A nanobody against a bacterial UPF0637 protein

The target was the bacterial UPF0637 protein SAMN04487944_11436, or possibly one domain of it. The site was a mostly helical surface, with some adjoining loop residues.

Target sequence: MTFNGFNKEDFETFYIEGLDERMSAIQERIQPKFRAINELIIEDLEKTVGHPMHLHIAKHARRTVNPPKDTWSAYCHDKRGYKKHPHFQIGLWHDNLFIWLAYIYELPHKTEIAEKFLRDIDTIKSLIPQNYEISLDHMKNEAEPITQVNLAKSLERFKKVKKGEFLIGRKFNSSDPVVHDGKALIKEIKDTFQTVSPLYLSSMK

Starting nanobody sequence: DVQLQESGGGLVQAGGSLRLSCAASGSTSNINVMGWWRQAPGKEREFVARIFYSGNTRLADSVKGRFTISIDSAENTLALQMNRLKPEDTAVYYCFAFNYDMYWGQGTQVTVSS

Predicted starting complex, target first:
Amino acid sequence: MTFNGFNKEDFETFYIEGLDERMSAIQERIQPKFRAINELIIEDLEKTVGHPMHLHIAKHARRTVNPPKDTWSAYCHDKRGYKKHPHFQIGLWHDNLFIWLAYIYELPHKTEIAEKFLRDIDTIKSLIPQNYEISLDHMKNEAEPITQVNLAKSLERFKKVKKGEFLIGRKFNSSDPVVHDGKALIKEIKDTFQTVSPLYLSSMK
Amino acid sequence: DVQLQESGGGLVQAGGSLRLSCAASGSTSNINVMGWWRQAPGKEREFVARIFYSGNTRLADSVKGRFTISIDSAENTLALQMNRLKPEDTAVYYCFAFNYDMYWGQGTQVTVSS
Repeated sequence: MTFNGFNKEDFETFYIEGLDERMSAIQERIQPKFRAINELIIEDLEKTVGHPMHLHIAKHARRTVNPPKDTWSAYCHDKRGYKKHPHFQIGLWHDNLFIWLAYIYELPHKTEIAEKFLRDIDTIKSLIPQNYEISLDHMKNEAEPITQVNLAKSLERFKKVKKGEFLIGRKFNSSDPVVHDGKALIKEIKDTFQTVSPLYLSSMK
Repeated sequence: DVQLQESGGGLVQAGGSLRLSCAASGSTSNINVMGWWRQAPGKEREFVARIFYSGNTRLADSVKGRFTISIDSAENTLALQMNRLKPEDTAVYYCFAFNYDMYWGQGTQVTVSS
């Protein structure tokens, strides 16, 4: 299977006006690339986490007026849904590609997971490279480098705020050469998922 | 269960070298990262180095250029090569491994005399 990365046209999808038109572009341009990525990474991901993983592609089915500002694929142990579970994501905003391990607000055991991460916070810092980022809201195109965020404060917010979220991983500007180089991007996806996999495994127990 | 056994500690003069080893046994199939922390008398534990089975490494700033971490994934054996040792490196060195939980060894003493 050949994957040649994402090009400018893929990111320009999010400038297309109209819900139907943007969804057609997402489905025609971007979603096939998510399926190609899956074919190239799924065995490595399953070896990394030690069990089967399933691809979910965002459908944006609840939108009736406003076109989506991002789109993504997710990897989760559950075939039927991912939002209520820890999951990995690969997706696009108009100006970047993101790779996350995500704990979004629908997750039912947030307090227990957050407490575990707080207890192990120094070990987590030792595992995660300095060029990694934290996002607190999967609905916003916002993230901060792990070196500039108070990780304990982020995890306390995730624990105590009803709709608090915690996403950790990497972003690449849409202009970054890595994004346009399929082999390089696949390597970065695999490296990112492996790097954050200890948190995933810890949270699944 | 994972059991970790450190070896290779001892007494060495400043400027000298030591090689620490850590053998993992038990339920090792899902270990994907191993590393070292150390604790000097009267101090908190501090990170030294870690390595993923993919080969990705990270070392603390205080040991970069002097220490090298490596892993034999087939034997589940971790090594820390410590060169140009300083009295400040004196500590108990603990091996750790991570799969679903964090596992620690009992520690091995390293003493660097001036």

All structures and binding effects here were computed, not measured. Residues are numbered sequentially along each chain, without an antibody scheme. Each mutant was made from the best nanobody so far, the template, and compared with it.

Thr57→Pro, in CDR2, was predicted to strengthen binding, and became the template. The starting nanobody had no reliable placement on the target, and the proline made no consistent contact, so contacts do not explain the gain. It may have stiffened the loop in a useful shape.

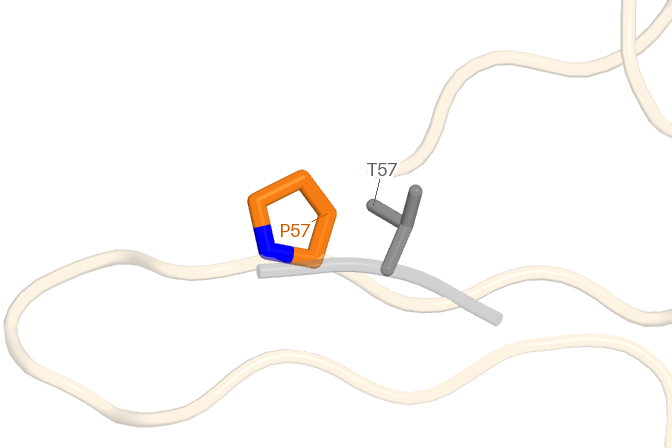
Thr57→Pro, with the old side chain gray and the new one orange; target residues, blue in these close-ups, are too distant to appear here. Dashes in these pictures mark polar contacts in a single prediction; the text goes by what most predictions agree on, which may be fewer bonds.

Phe52→Glu, also in CDR2, was predicted to weaken binding sharply. The ring had rested on the target's Gln194, Thr195 and Pro198, and the mutant could not be placed reliably. A carboxylate is costly to bury and was probably a poor substitute for that nonpolar surface.

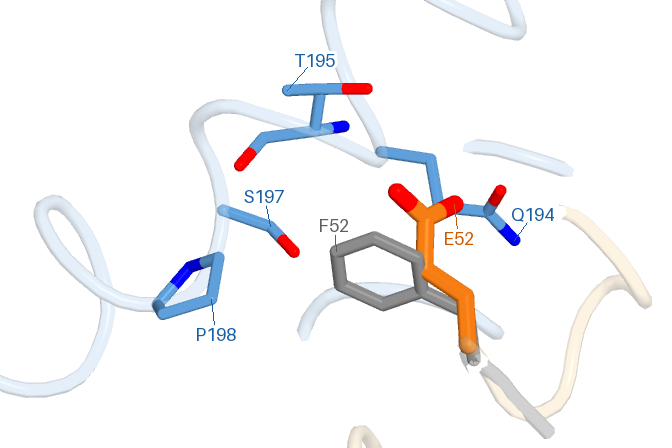
Phe52→Glu, with the designs superposed, near target Gln194, Thr195 and Pro198.

For Asn32→Asp + Asn56→Gln + Arg58→Lys, the prediction was much weaker binding. Asn32, in CDR1, had hydrogen-bonded to the target's Ser197 and Thr48 backbone and lain against its Leu201. In CDR2, Asn56 had bonded to target Asp191 and Gln194, while Arg58 bonded to the target's Ser126 backbone and touched its Pro129. No clear binding mode remained. Even conservative changes alter reach or hydrogen-bond donors, though none could be blamed individually.

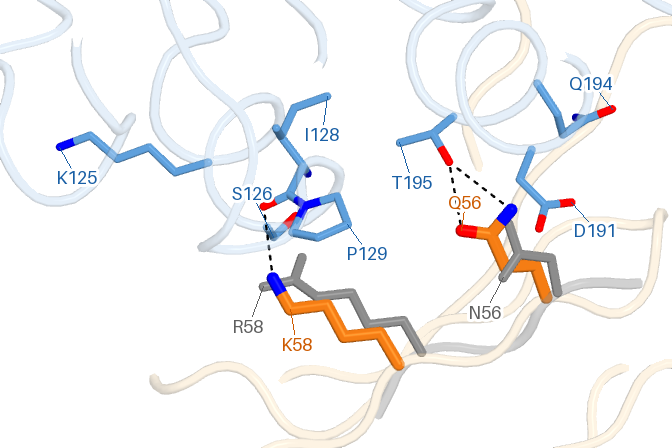
Asn56→Gln and Arg58→Lys near target Ser126, Pro129, Asp191 and Gln194.

Phe52→Thr greatly weakened predicted binding and left the placement uncertain. Threonine is uncharged, so the trouble here probably went beyond charge: a short side chain cannot cover the target from Gln194 to Pro198 as the ring did.

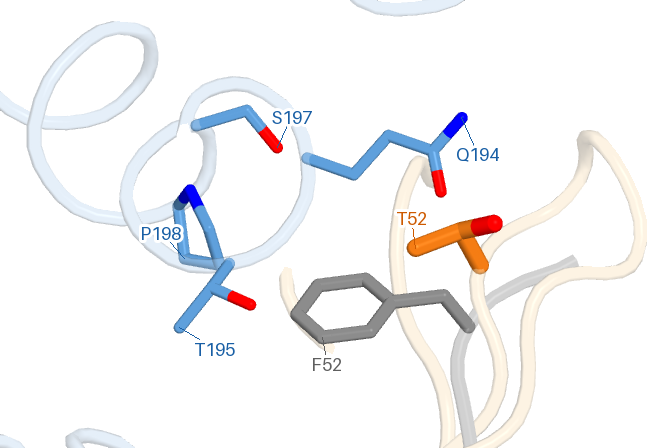
Phe52→Thr near target Gln194, Thr195 and Pro198.

Asn56→Arg + Arg58→Phe + Tyr100→Gly was predicted to weaken binding, with no dependable complex. It replaced both hydrogen-bonding CDR2 side chains and removed a CDR3 ring that had lain on target Leu201 and Lys205. These effects could not be separated.

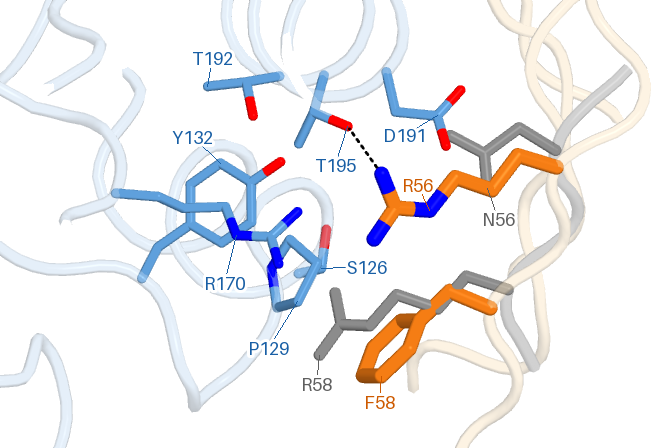
Asn56→Arg and Arg58→Phe near target Ser126, Pro129 and Asp191.

With Asn32→Asp + Phe98→Pro, binding was predicted to weaken severely, and the nanobody found no settled position. Phe98, in CDR3, had covered target Pro198, Leu201 and Ser202. Proline offers less surface and restricts the backbone, while aspartate lacks the amide donor of Asn32; either could have hurt.

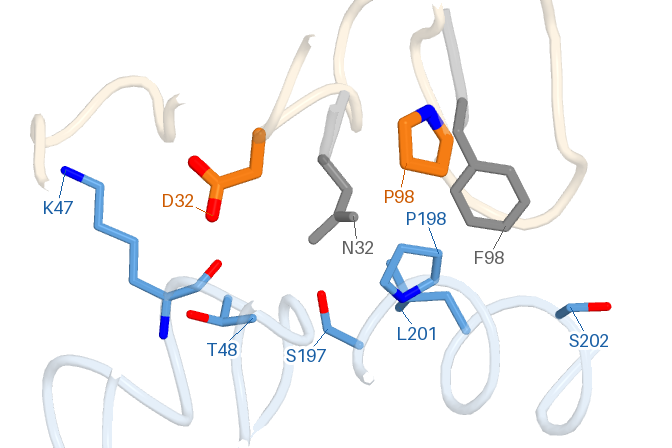
Asn32→Asp and Phe98→Pro near target Thr48, Ser197, Pro198 and Leu201.

Arg58→Leu + Tyr100→Gly was predicted to strengthen binding, and both changes entered the template. Leu58 gave up the bond to the target's Ser126 backbone but stayed against its Pro129, a natural partner for an aliphatic side chain. Gly100 only grazed the target, yet the backbone of neighboring Asn99 gained a hydrogen bond to target Lys205, perhaps through added flexibility. Meanwhile Asn32 lost its bond to target Thr48, and Phe98 left target Leu201. Neither change was tested alone.

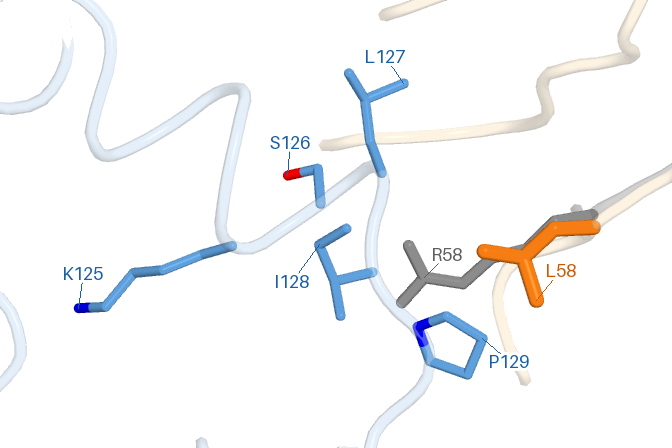
Arg58→Leu near target Ser126, Leu127 and Pro129.

Arg50→Val + Gly100→Trp brought a large predicted weakening and no credible complex. Arg50, in CDR2, had both lain against target Leu127 and bonded to its backbone. Valine has neither that reach nor a side-chain donor, and tryptophan may have crowded a spot where glycine had just brushed target Leu201, Ser202 and Lys205.

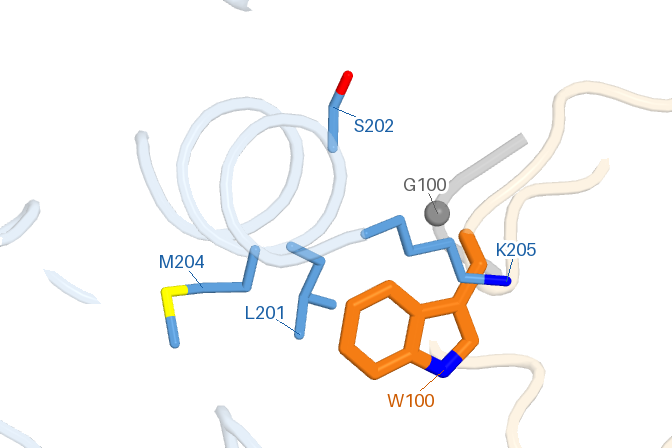
Gly100→Trp, with the designs superposed, near target Leu201, Ser202 and Lys205.

Asn32→Gln + Arg50→Tyr + Phe98→Ser left predicted binding about the same, and the template stayed. The nanobody shifted, however. Gln32 bonded to the target's Val49 backbone instead of its Ser197, and Tyr50 moved onto target Pro198, which Ser98 and Phe52 no longer touched. Phe52 now met target Thr48, and framework Trp37 met target Leu127. The new contacts apparently offset those lost.

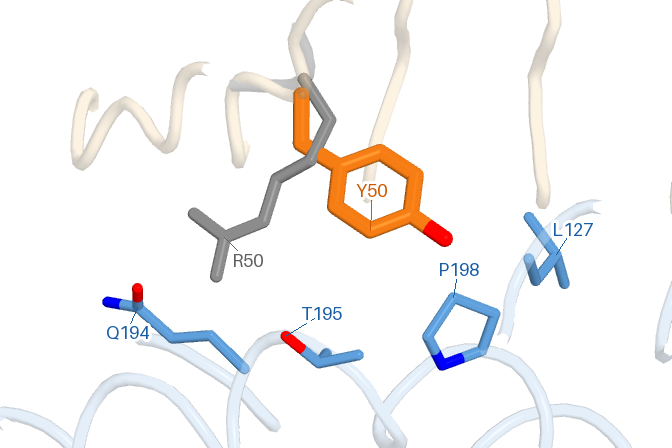
Arg50→Tyr, with the designs superposed, near target Leu127, Gln194, Thr195 and Pro198.

Phe52→Ile was predicted to weaken binding. Isoleucine kept target Gln194 and Thr195 but missed Pro198, which the nanobody's Val33 picked up, and Phe96 lost target Leu127. Hydrophobicity alone seemed insufficient without the flat ring's reach.

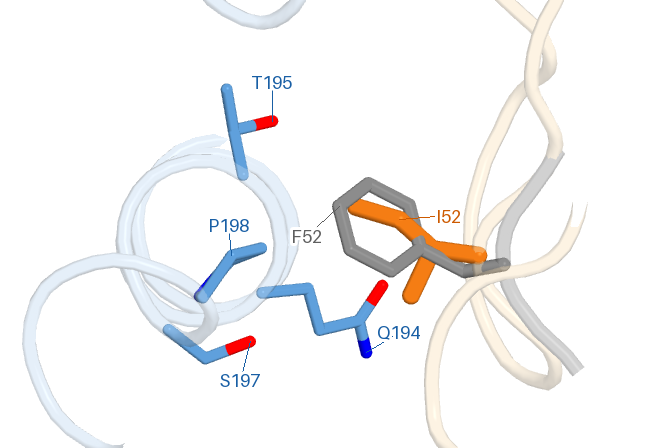
Phe52→Ile near target Gln194, Thr195 and Pro198.

Much weaker binding was predicted for Asn32→Tyr + Arg50→Tyr + Phe52→Tyr, which had no reliable placement. It replaced the side chains bonding to target Ser197 and Leu127 and added a hydroxyl to the ring on target Pro198. Tyr50 had been tolerated in a shifted complex, so crowding from the other changes or the combination was plausible.

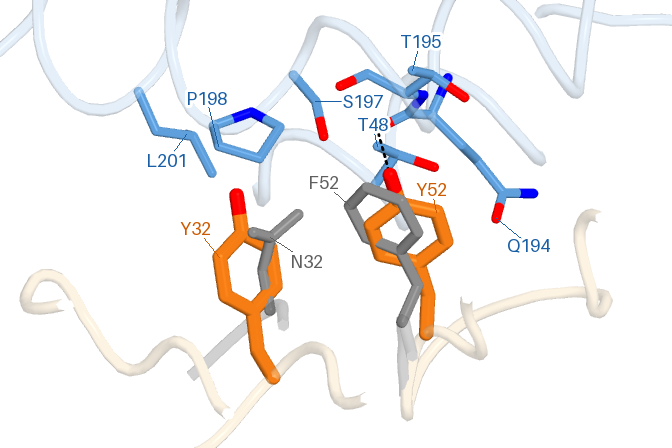
Asn32→Tyr and Phe52→Tyr near target Thr48, Gln194, Ser197, Pro198 and Leu201.

Met102→Phe, in CDR3, was predicted to strengthen binding greatly, and became the template. Methionine had touched only target Thr123, whereas the ring spread over Asp120, Thr123 and Leu127 on that helix. Phe98 also regained target Leu201. The broader packing presumably outweighed losing the bond from Asn99 to target Lys205.

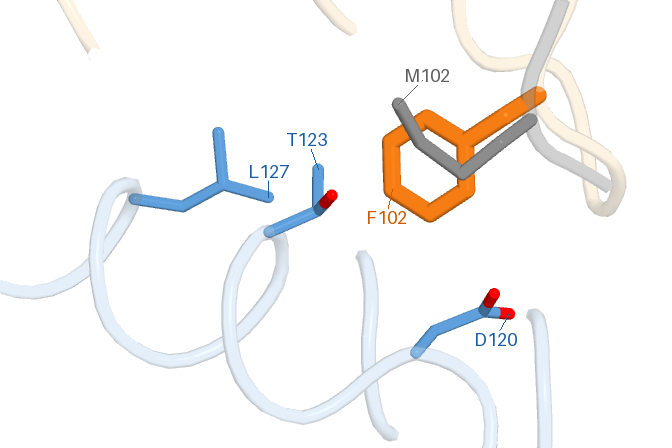
Met102→Phe near target Asp120, Thr123 and Leu127.

Phe52→Trp + Leu58→Tyr + Phe98→Tyr weakened predicted binding drastically, leaving no trustworthy complex. Each change enlarged a side chain already seated on the target: Phe52 and Phe98 around target Pro198, and Leu58 on target Leu127 and Pro129. Added bulk or buried polar groups could have been responsible.

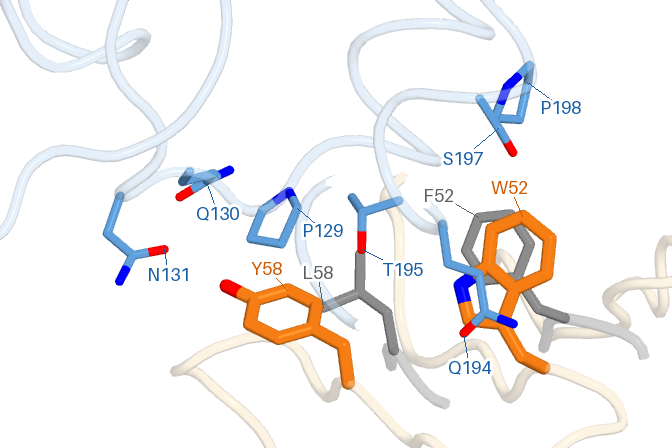
Phe52→Trp and Leu58→Tyr near target Pro129, Gln194, Thr195 and Pro198.

Phe98→Trp + Asp101→Asn + Phe102→Pro was predicted to strengthen binding, and all three changes were kept. Trp98 left target Leu201 and Ser202 and bridged two helices, touching Asp120, Thr123 and Pro198 and bonding to the Pro198 backbone, as an indole NH can. Asn101 traded a salt bridge with target Lys205 for a hydrogen bond to target Arg119, and Asn99 regained its bond to that lysine. Pro102 retained only target Asp120, but Trp98 and Phe96 now covered target Thr123, perhaps making the ring at 102 dispensable.

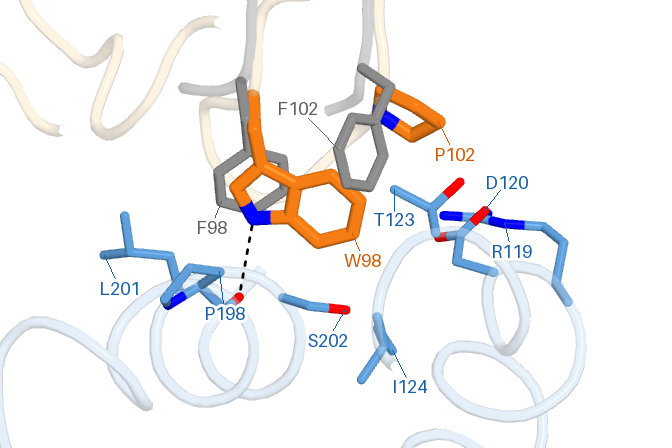
Phe98→Trp and Phe102→Pro near target Arg119, Asp120, Thr123 and Pro198.

Leu58→Gln + Gly100→Phe was predicted to weaken binding substantially. Gln58 scarcely reached target Pro129, while Phe100 gained packing on target Leu201 and Lys205. Trp98 exchanged target Asp120 for Leu127 and Ser202, and Phe47 and Arg50 lost their packing on target Ser126 and Leu127, respectively. Either change might have unsettled the fit.

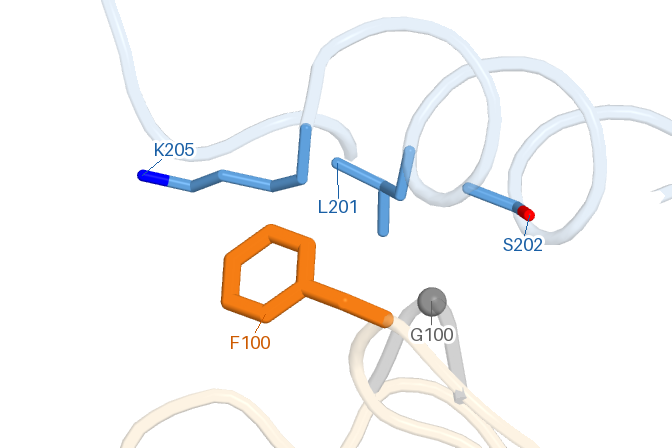
Gly100→Phe near target Leu201, Ser202 and Lys205.

The reversion Trp98→Phe caused a steep weakening of predicted binding. Phenylalanine touched target Pro198 and Ser202, but lost target Asp120, Thr123 and the backbone hydrogen bond. Asn101 switched from target Arg119 to Lys116, which the Gly100 backbone also engaged. This single change showed that tryptophan mattered in this loop, probably for both its span and its donor.

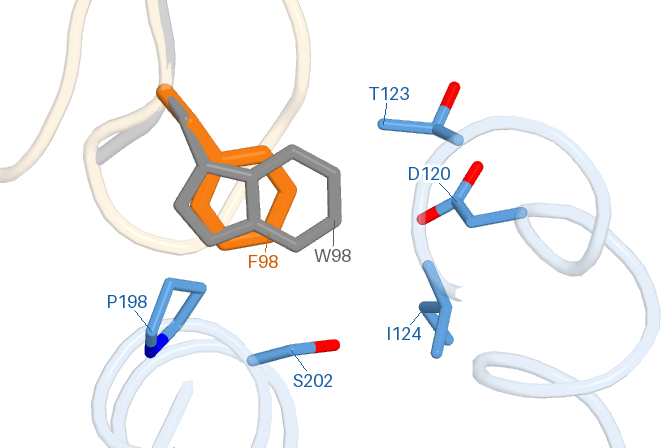
Trp98→Phe near target Asp120, Thr123, Pro198 and Ser202.

The best design overall carried Thr57→Pro + Arg58→Leu + Phe98→Trp + Tyr100→Gly + Asp101→Asn + Met102→Pro. It had a confidently modelled interface and was predicted to bind far more strongly than the start.

Final nanobody sequence: DVQLQESGGGLVQAGGSLRLSCAASGSTSNINVMGWWRQAPGKEREFVARIFYSGNPLLADSVKGRFTISIDSAENTLALQMNRLKPEDTAVYYCFAWNGNPYWGQGTQVTVSS

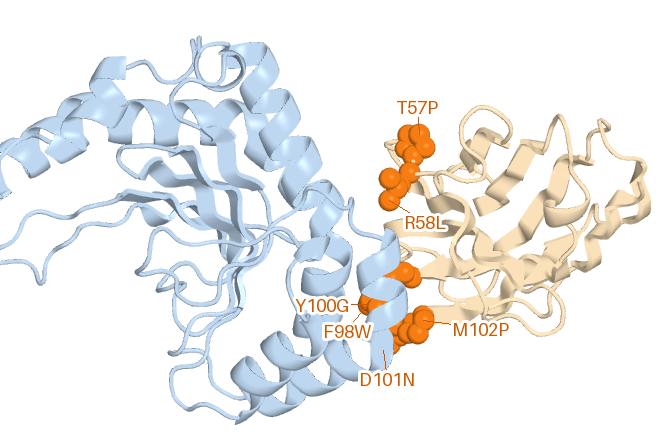
The final complex, with the target pale blue, the nanobody pale orange and side chains differing from the start as orange spheres.

The predictions favored a binder with aromatic rings on either side of target Pro198: phenylalanine at 52, also covering target Gln194 and Thr195, and tryptophan at 98, reaching target Asp120 and Thr123. Position 102 favored phenylalanine over methionine, although proline served alongside Trp98 and Asn101. The preferred design also had proline at 57, leucine at 58 against target Pro129, and glycine at 100, the latter two supported only in combination.

Around this core, the model retained hydrogen bonds from Asn32 to target Ser197, Arg50 to the target's Leu127 backbone, Ser54 and Asn56 to target Gln194, the Asn99 backbone to target Lys205, and Asn101 to target Arg119. Framework Trp37 and Phe47 lay against target Ser126. The predictions argued against charged, small or branched side chains at 52, and against shrinking Trp98 in the final loop. Less certainly, since other changes accompanied them, they disfavored larger rings at 52, aspartate at 32, replacing Asn56, and putting a ring back at 100.